# An antibody Fv on the helices of a Pusillimonas mobilization protein

The starting design is an antibody Fv that lays loops from both chains across a largely helical surface of its target, a mobilization protein from Pusillimonas.

Target sequence: MTNQTQTQPAATEKTRKRLTPAERMQKARDALRKAASDQRRFDTRGKVVLGGFTMGIARSNSSFAQQLLQALNTAKLREQDKEALADFRKELMLICSGHAKAQQNQNVG

Starting design: VH: EVQLVESGGGLVQPGGSLRLSCAASGFTFSSYMMSWVRQAPGKGLEWVSVIFSGGNTYYADSVKGRFTISRHNSKNTLYLQMNSLRAEDTAVYYCARSGFFMSVWGQGTTVTVSS VL: DIVMTQSPSFLSASVGDRVTITCRASQGVDGNVVAWYQQKPGKAPKLLIYADDELESGVPSRFSGSGSGTEFTLTISSLQPEDFATYYCQQHDYSNQTTFGQGTKLEIK

In silico complex, binder last:
Amino acid sequence: MTNQTQTQPAATEKTRKRLTPAERMQKARDALRKAASDQRRFDTRGKVVLGGFTMGIARSNSSFAQQLLQALNTAKLREQDKEALADFRKELMLICSGHAKAQQNQNVG
Amino acid sequence: EVQLVESGGGLVQPGGSLRLSCAASGFTFSSYMMSWVRQAPGKGLEWVSVIFSGGNTYYADSVKGRFTISRHNSKNTLYLQMNSLRAEDTAVYYCARSGFFMSVWGQGTTVTVSS
Amino acid sequence: DIVMTQSPSFLSASVGDRVTITCRASQGVDGNVVAWYQQKPGKAPKLLIYADDELESGVPSRFSGSGSGTEFTLTISSLQPEDFATYYCQQHDYSNQTTFGQGTKLEIK
């Protein structure tokens, strides 16, 4: 089937428009950019889920809490990362020392 | 009642060896980090060593290579093997339930290193 | 290693006084890593304050902790006869090591 696209349409027509090779190339570039952005968001959500899962284990397993806190204490964290993890590190320390507050029941019966 | 009771202290010559024990009761021993802290006569507190629930160990530089901390979880007992003892090791040795903060302490056992 | 230096080394005070003891770290420490201990002659130390400002169970509310970075303070709001003792600060660092201050002896005036 030969391509019969010949002229630029009037400003009012917007459906059934065939893309030029240059327009197809730009659309592919835009799709790649969007896919890369979507992948970054997906990856970030995975890290958040892993963090929550990890803390869930630590709250019920003090040996795991000790290992996790040990790893955090030996890591060379940037100051902003230390700040971001401060509450979690406090919770881990309290679990390890036996000072963790009784958790509110999650009603997972 | 949570309790820690140290034993095994005594008089020993320089270069000698001694093994301290700490009997734990009233808590789930295997779930806690355990530490040794010593205090030389008339001096302050000095951290010596810690053992994690999983068996990882850390030592103060002053005792590395000479002291070995260990635990027997089913016997609720913490140990400190002290080798190549020196006069500056003379102290009261406390067993402590830790977690970076020493929340429970024993009454201590005295080690005297003298010729 | 972080050196913890207490001041004063020796303090004389009367029953009913407000007392403050300061502990200075040789470099900034993370939040929630400082504890305070009381030791009476011939006795084992007793934990008073953990995680900078948390009161240990069974410790009277006249004891409080505060501070951040390099300077930490233990306060006794109204000194009682049983409070005459030696006080130690303690921190842990990212290497899983623990350092005590040299102590502050609090005596009756």

Residues are numbered sequentially along each chain, not by an antibody scheme. At the centre of the site, heavy Phe100, heavy Phe101 and light Val33 gather around target Met93. To one side, CDR-H1 and CDR-H2 hydrogen-bond to target Ser62, Gln66 and Gln70, while the light chain forms salt bridges with target Arg89 and Lys90. All structures and outcomes here come from computation, not from experiment.

## CDR-L3 and the heavy-chain contacts at target Gln66

Light Y94W scores above the starting design. In CDR-L3, the tyrosine lies against target Asn73, Lys82 and Arg89 and hydrogen-bonds to the arginine. Tryptophan gives up that bond and the Asn73 contact but reaches target Leu72 and Leu77, suggesting that its larger ring suits this hydrophobic patch. Its neighbours also gain hydrogen bonds: the backbones of light His92 and Ser95 to target Arg89 and Asn73, respectively, and light Asn96 to the backbone of target Gln70. This variant becomes the working design.

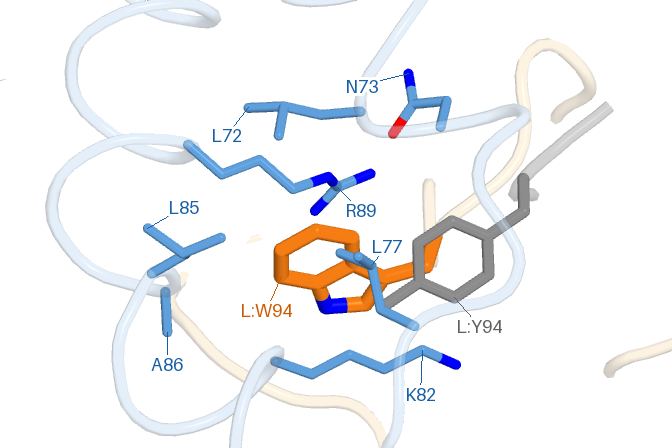
Light Y94W, with the old side chain gray, the new one orange, and target residues including Leu72, Leu77, Lys82 and Arg89 blue. Here and below, any dashes link polar atoms that lie close in one sampled model; some don't hold up in repeat predictions, and the text doesn't count them.

Heavy M33Y+S53H scores far below the working design. Met33 in CDR-H1 rests against target Gln66, and Ser53 in CDR-H2 hydrogen-bonds to it. Two rings may crowd that glutamine, but the variant cannot be placed reliably enough to tell.

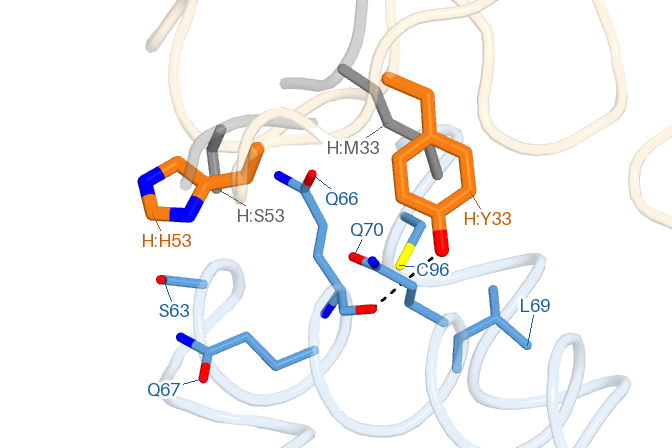
Heavy M33Y+S53H near target Ser63, Gln66 and Cys96.

With light W94E+N96Q, the score falls far below that of the working design, and no dependable arrangement emerges. A charged carboxylate is probably a poor substitute for the indole beside target Leu72 and Leu77, although lengthening light Asn96 could also disturb its bonds to target Gln70 and Asn73.

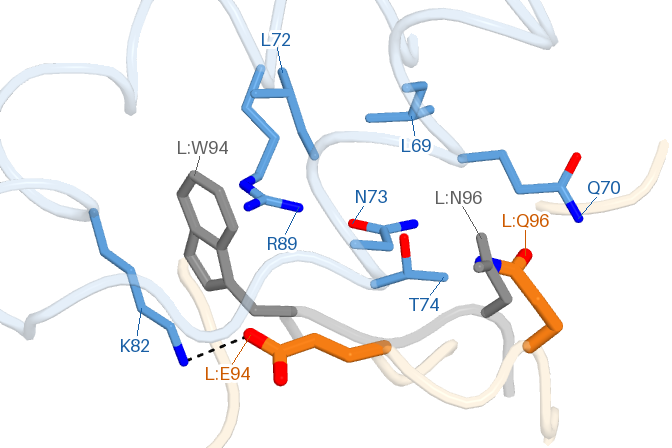
Light W94E+N96Q with target Gln70, Leu72, Asn73 and Arg89.

## The rim of the site and light Ser95

Heavy S31D + light S95F comes in below the working design. The aspartate in CDR-H1 keeps the backbone hydrogen bonds to target Ser62 and Gln66 and adds packing against Ser62. The phenylalanine loses serine's backbone bond to target Asn73 and finds no lasting partner, while light His92 loses its bond to target Arg89. A disturbed CDR-L3 is plausible, though neither change is tested alone.

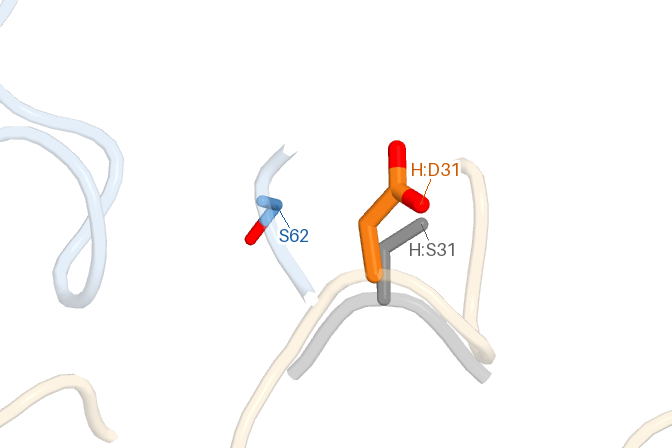
Heavy S31D beside target Ser62.

The variant light Y50L+S95D scores below the working design. Leucine at framework position 50 still meets target Leu94 and His99, and Asp95 retains the backbone bond to target Asn73. Light Asn96, however, lets go of the target Gln70 backbone. That loss or leucine's smaller surface may contribute.

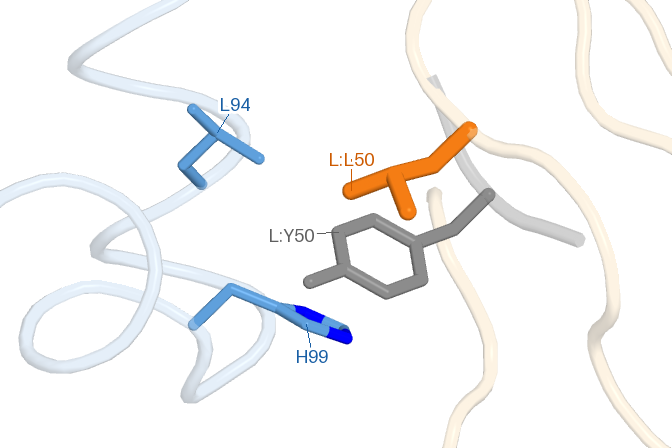
Light Y50L with target Leu94 and His99.

Combining heavy S53E + light S95Y puts the score far below the working design's. The small serines hydrogen-bond to target Gln66 and Asn73, respectively. Larger residues may not fit so closely, but the modelled complex is too uncertain to show their contacts.

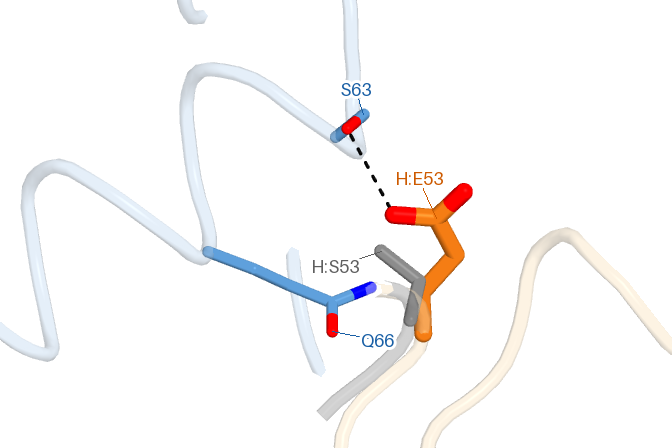
Heavy S53E near target Ser63 and Gln66.

## The centre of the site and its flanks

Heavy M33G + light D93Q scores far below the working design. Glycine trades methionine's packing against target Gln66 for a backbone hydrogen bond, while light residue 93 only grazes target Arg89 in either form. CDR-H3 gains bonds to target Ser97, but heavy Tyr58 loses its bond to target Gln70. The new bonds may not compensate for the empty space and flexibility that glycine brings.

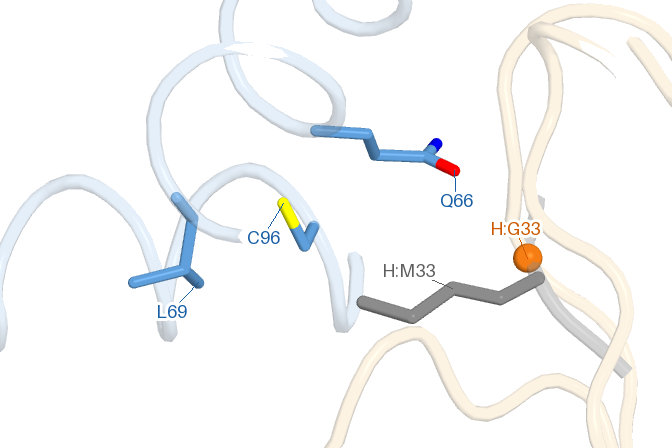
Heavy M33G with target Gln66, Leu69 and Cys96.

For heavy F100N + light S95A, the score is below the working design's. Phe100 in CDR-H3 spans target Leu69 and Met93, whereas the smaller, polar asparagine reaches only Met93. The backbone bond from light residue 95 to target Asn73 also disappears, as does the bond from light Asn96 to target Gln70. Both reduced hydrophobic burial and a looser CDR-L3 could matter.

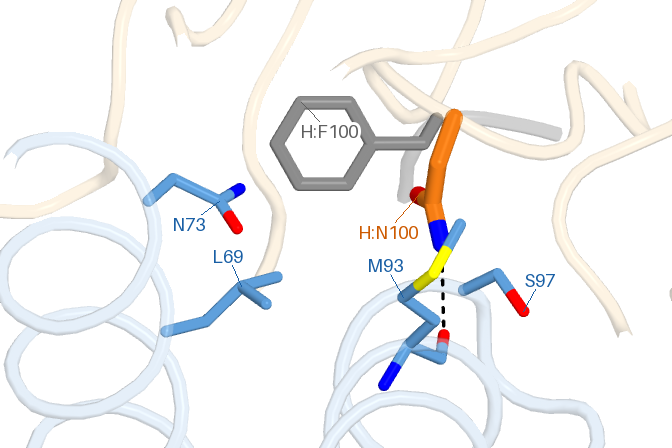
Heavy F100N among target Leu69, Asn73, Met93 and Ser97.

Light E56F+N96Q lands far below the working design. In CDR-L2, phenylalanine replaces a hydrogen bond to target His99 with packing. Gln96 keeps the bonds to target Gln70 and Asn73 and adds Thr74, but both it and heavy Tyr58 cease to pack against Gln70. These modest differences do not readily explain so large a drop.

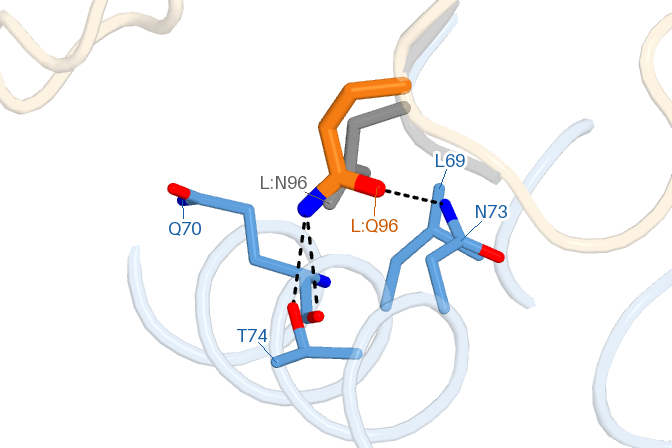
Light N96Q with target Gln70, Asn73 and Thr74.

The pair heavy M33P+Y58L scores below the working design. Proline keeps contact with target Gln66 and adds Cys96. Leucine in CDR-H2 supplies neither the packing nor the hydrogen bond that tyrosine offers target Gln70. Heavy Asn56 also loses its packing there, and heavy Phe100 leaves target Met93, so the cost may be spread across the interface.

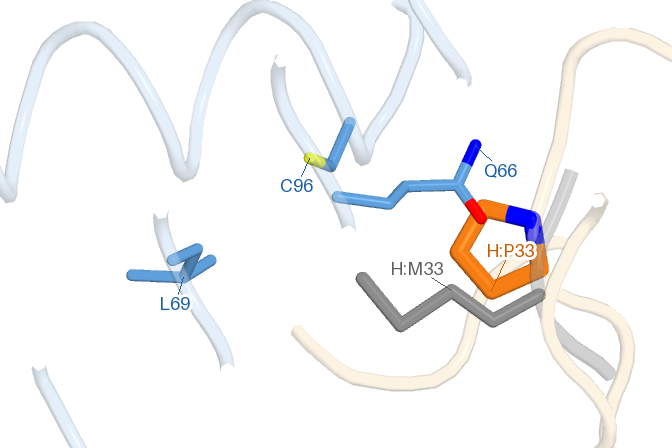
Heavy M33P beside target Gln66, Leu69 and Cys96.

## CDR-H1, CDR-H2 and CDR-L3 along the target helices

Heavy S31R scores about level with the working design. Arginine makes the same backbone hydrogen bonds to target Ser62 and Gln66 as serine, which suggests that the main chain does the work here. The working design keeps serine.

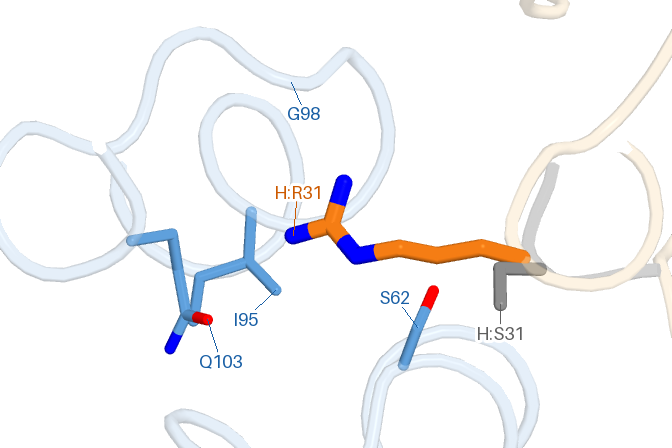
Heavy S31R with target Ser62, Ile95, Gly98 and Gln103.

Heavy M33Y + light W94D falls far below the working design and yields no trustworthy placement. As in earlier variants, a bulky ring is introduced beside target Gln66, and an acid replaces the indole facing target Leu72 and Leu77. Either could be responsible.

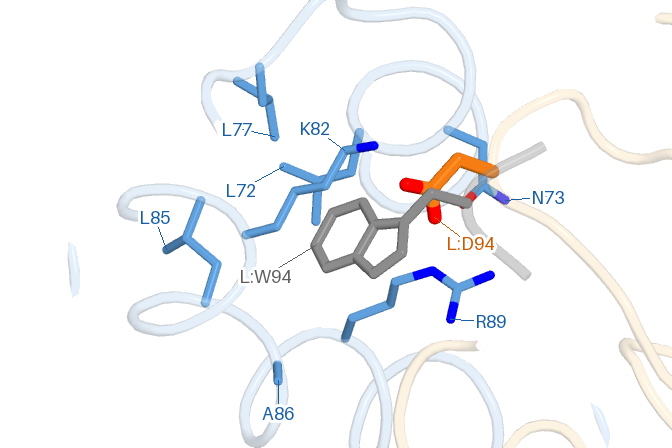
Light W94D, laid onto the working design's pose, with target Leu72, Leu77, Lys82 and Arg89.

Heavy N56P leaves the score essentially unchanged. Proline stays against target Gln70 but lacks asparagine's hydrogen bond to it, so that bond appears dispensable. The change is not carried forward.

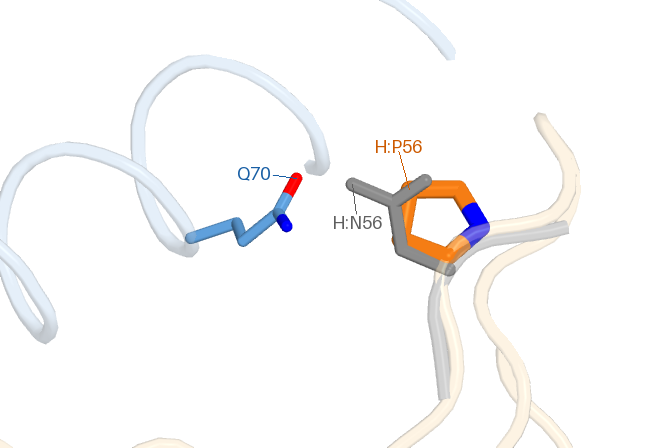
Heavy N56P beside target Gln70.

Heavy S31A+S53F scores far below the working design, and its position on the target is unresolved. Alanine could in principle keep the backbone bonds to target Ser62 and Gln66, as aspartate and arginine do. Suspicion therefore leans toward phenylalanine, which replaces the hydroxyl bonded to Gln66 with a large ring.

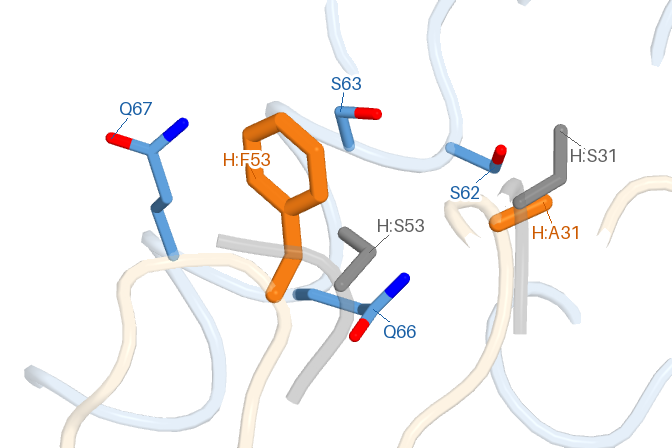
Heavy S31A+S53F with target Ser62, Ser63, Gln66 and Gln67.

Heavy F52Y + light H92Q scores above the working design. Tyrosine preserves the aromatic packing against target Gln66 and Gln70. Glutamine stays against target Met93 but loses histidine's backbone bond to target Arg89. Elsewhere, heavy Tyr32 gains contact with target Ser97, light Asn96 loses hydrogen bonds, and light Asp30 approaches the like-charged target Glu83. This mixed picture does not explain the gain. Both changes enter the working design.

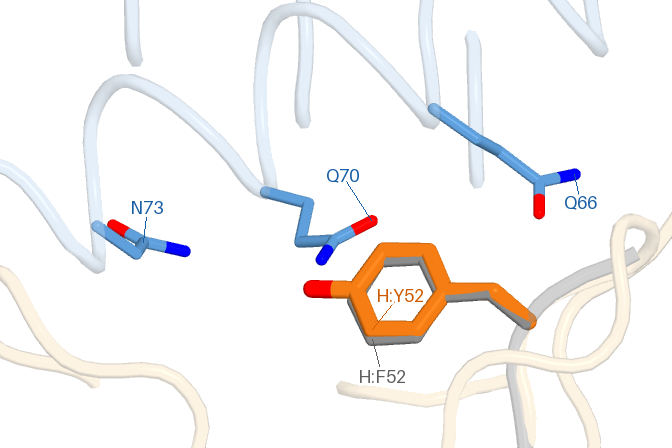
Heavy F52Y with target Gln66, Gln70 and Asn73.

With heavy M33P+G54R, the score rises above that of the updated working design. Proline touches target Gln66 and Cys96, as methionine does in this background. Where Gly54 has no stable partner, arginine hydrogen-bonds to target Ser63 and lies along Gln67. Light Asn96 regains its bonds to target Gln70 and Asn73, while heavy Asn56 loses its bond to Gln70. Arginine's reach may help, though neither change is isolated. Both are kept, and the result hints that the earlier drop with M33P owes more to Y58L.

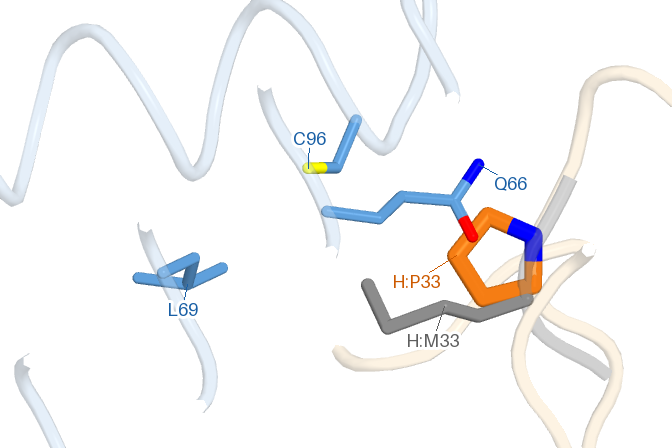
Heavy M33P with target Gln66, Leu69 and Cys96.

## The whole interface

The best design carries heavy M33P+F52Y+G54R and light H92Q+Y94W. It scores far above the start, and its interface is predicted with moderate confidence.

Final design: VH: EVQLVESGGGLVQPGGSLRLSCAASGFTFSSYPMSWVRQAPGKGLEWVSVIYSRGNTYYADSVKGRFTISRHNSKNTLYLQMNSLRAEDTAVYYCARSGFFMSVWGQGTTVTVSS VL: DIVMTQSPSFLSASVGDRVTITCRASQGVDGNVVAWYQQKPGKAPKLLIYADDELESGVPSRFSGSGSGTEFTLTISSLQPEDFATYYCQQQDWSNQTTFGQGTKLEIK

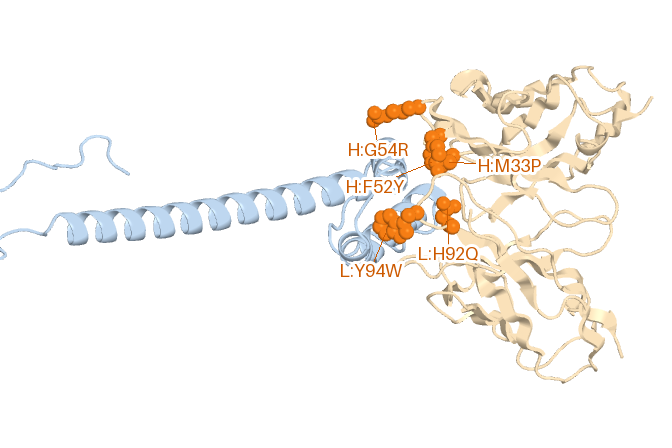
The final complex, with the target pale blue, the binder pale orange and side chains that differ from the start as orange spheres.

The predictions favor hydrophobic anchors bordered by polar contacts. The clearest preference is for tryptophan at light 94, covering target Leu72 and Leu77 and the helix from Lys82 to Arg89. Aromatic rings at heavy 100 and 101 cover target Leu69, Met93 and Leu94, with light Tyr50 alongside.

Around target Gln66 and Gln70, the favored arrangement has methionine or proline at heavy 33, aromatic rings at heavy 52 and 58, and a small serine at heavy 53. Heavy Arg54 extends the site to target Ser63 and Gln67, while light Ser95 and Asn96 supply compact hydrogen-bonding partners for target Asn73. Heavy 31 and 56 tolerate some variation.

The predictions disfavor acids at light 94 despite the nearby positive charges, larger residues at heavy 53, glycine or tyrosine at heavy 33, replacements at light 95 and 96, and loss of the rings at heavy 58, heavy 100 or light 50. Each of these cautions rests on paired changes, so the share owed to any one position remains uncertain.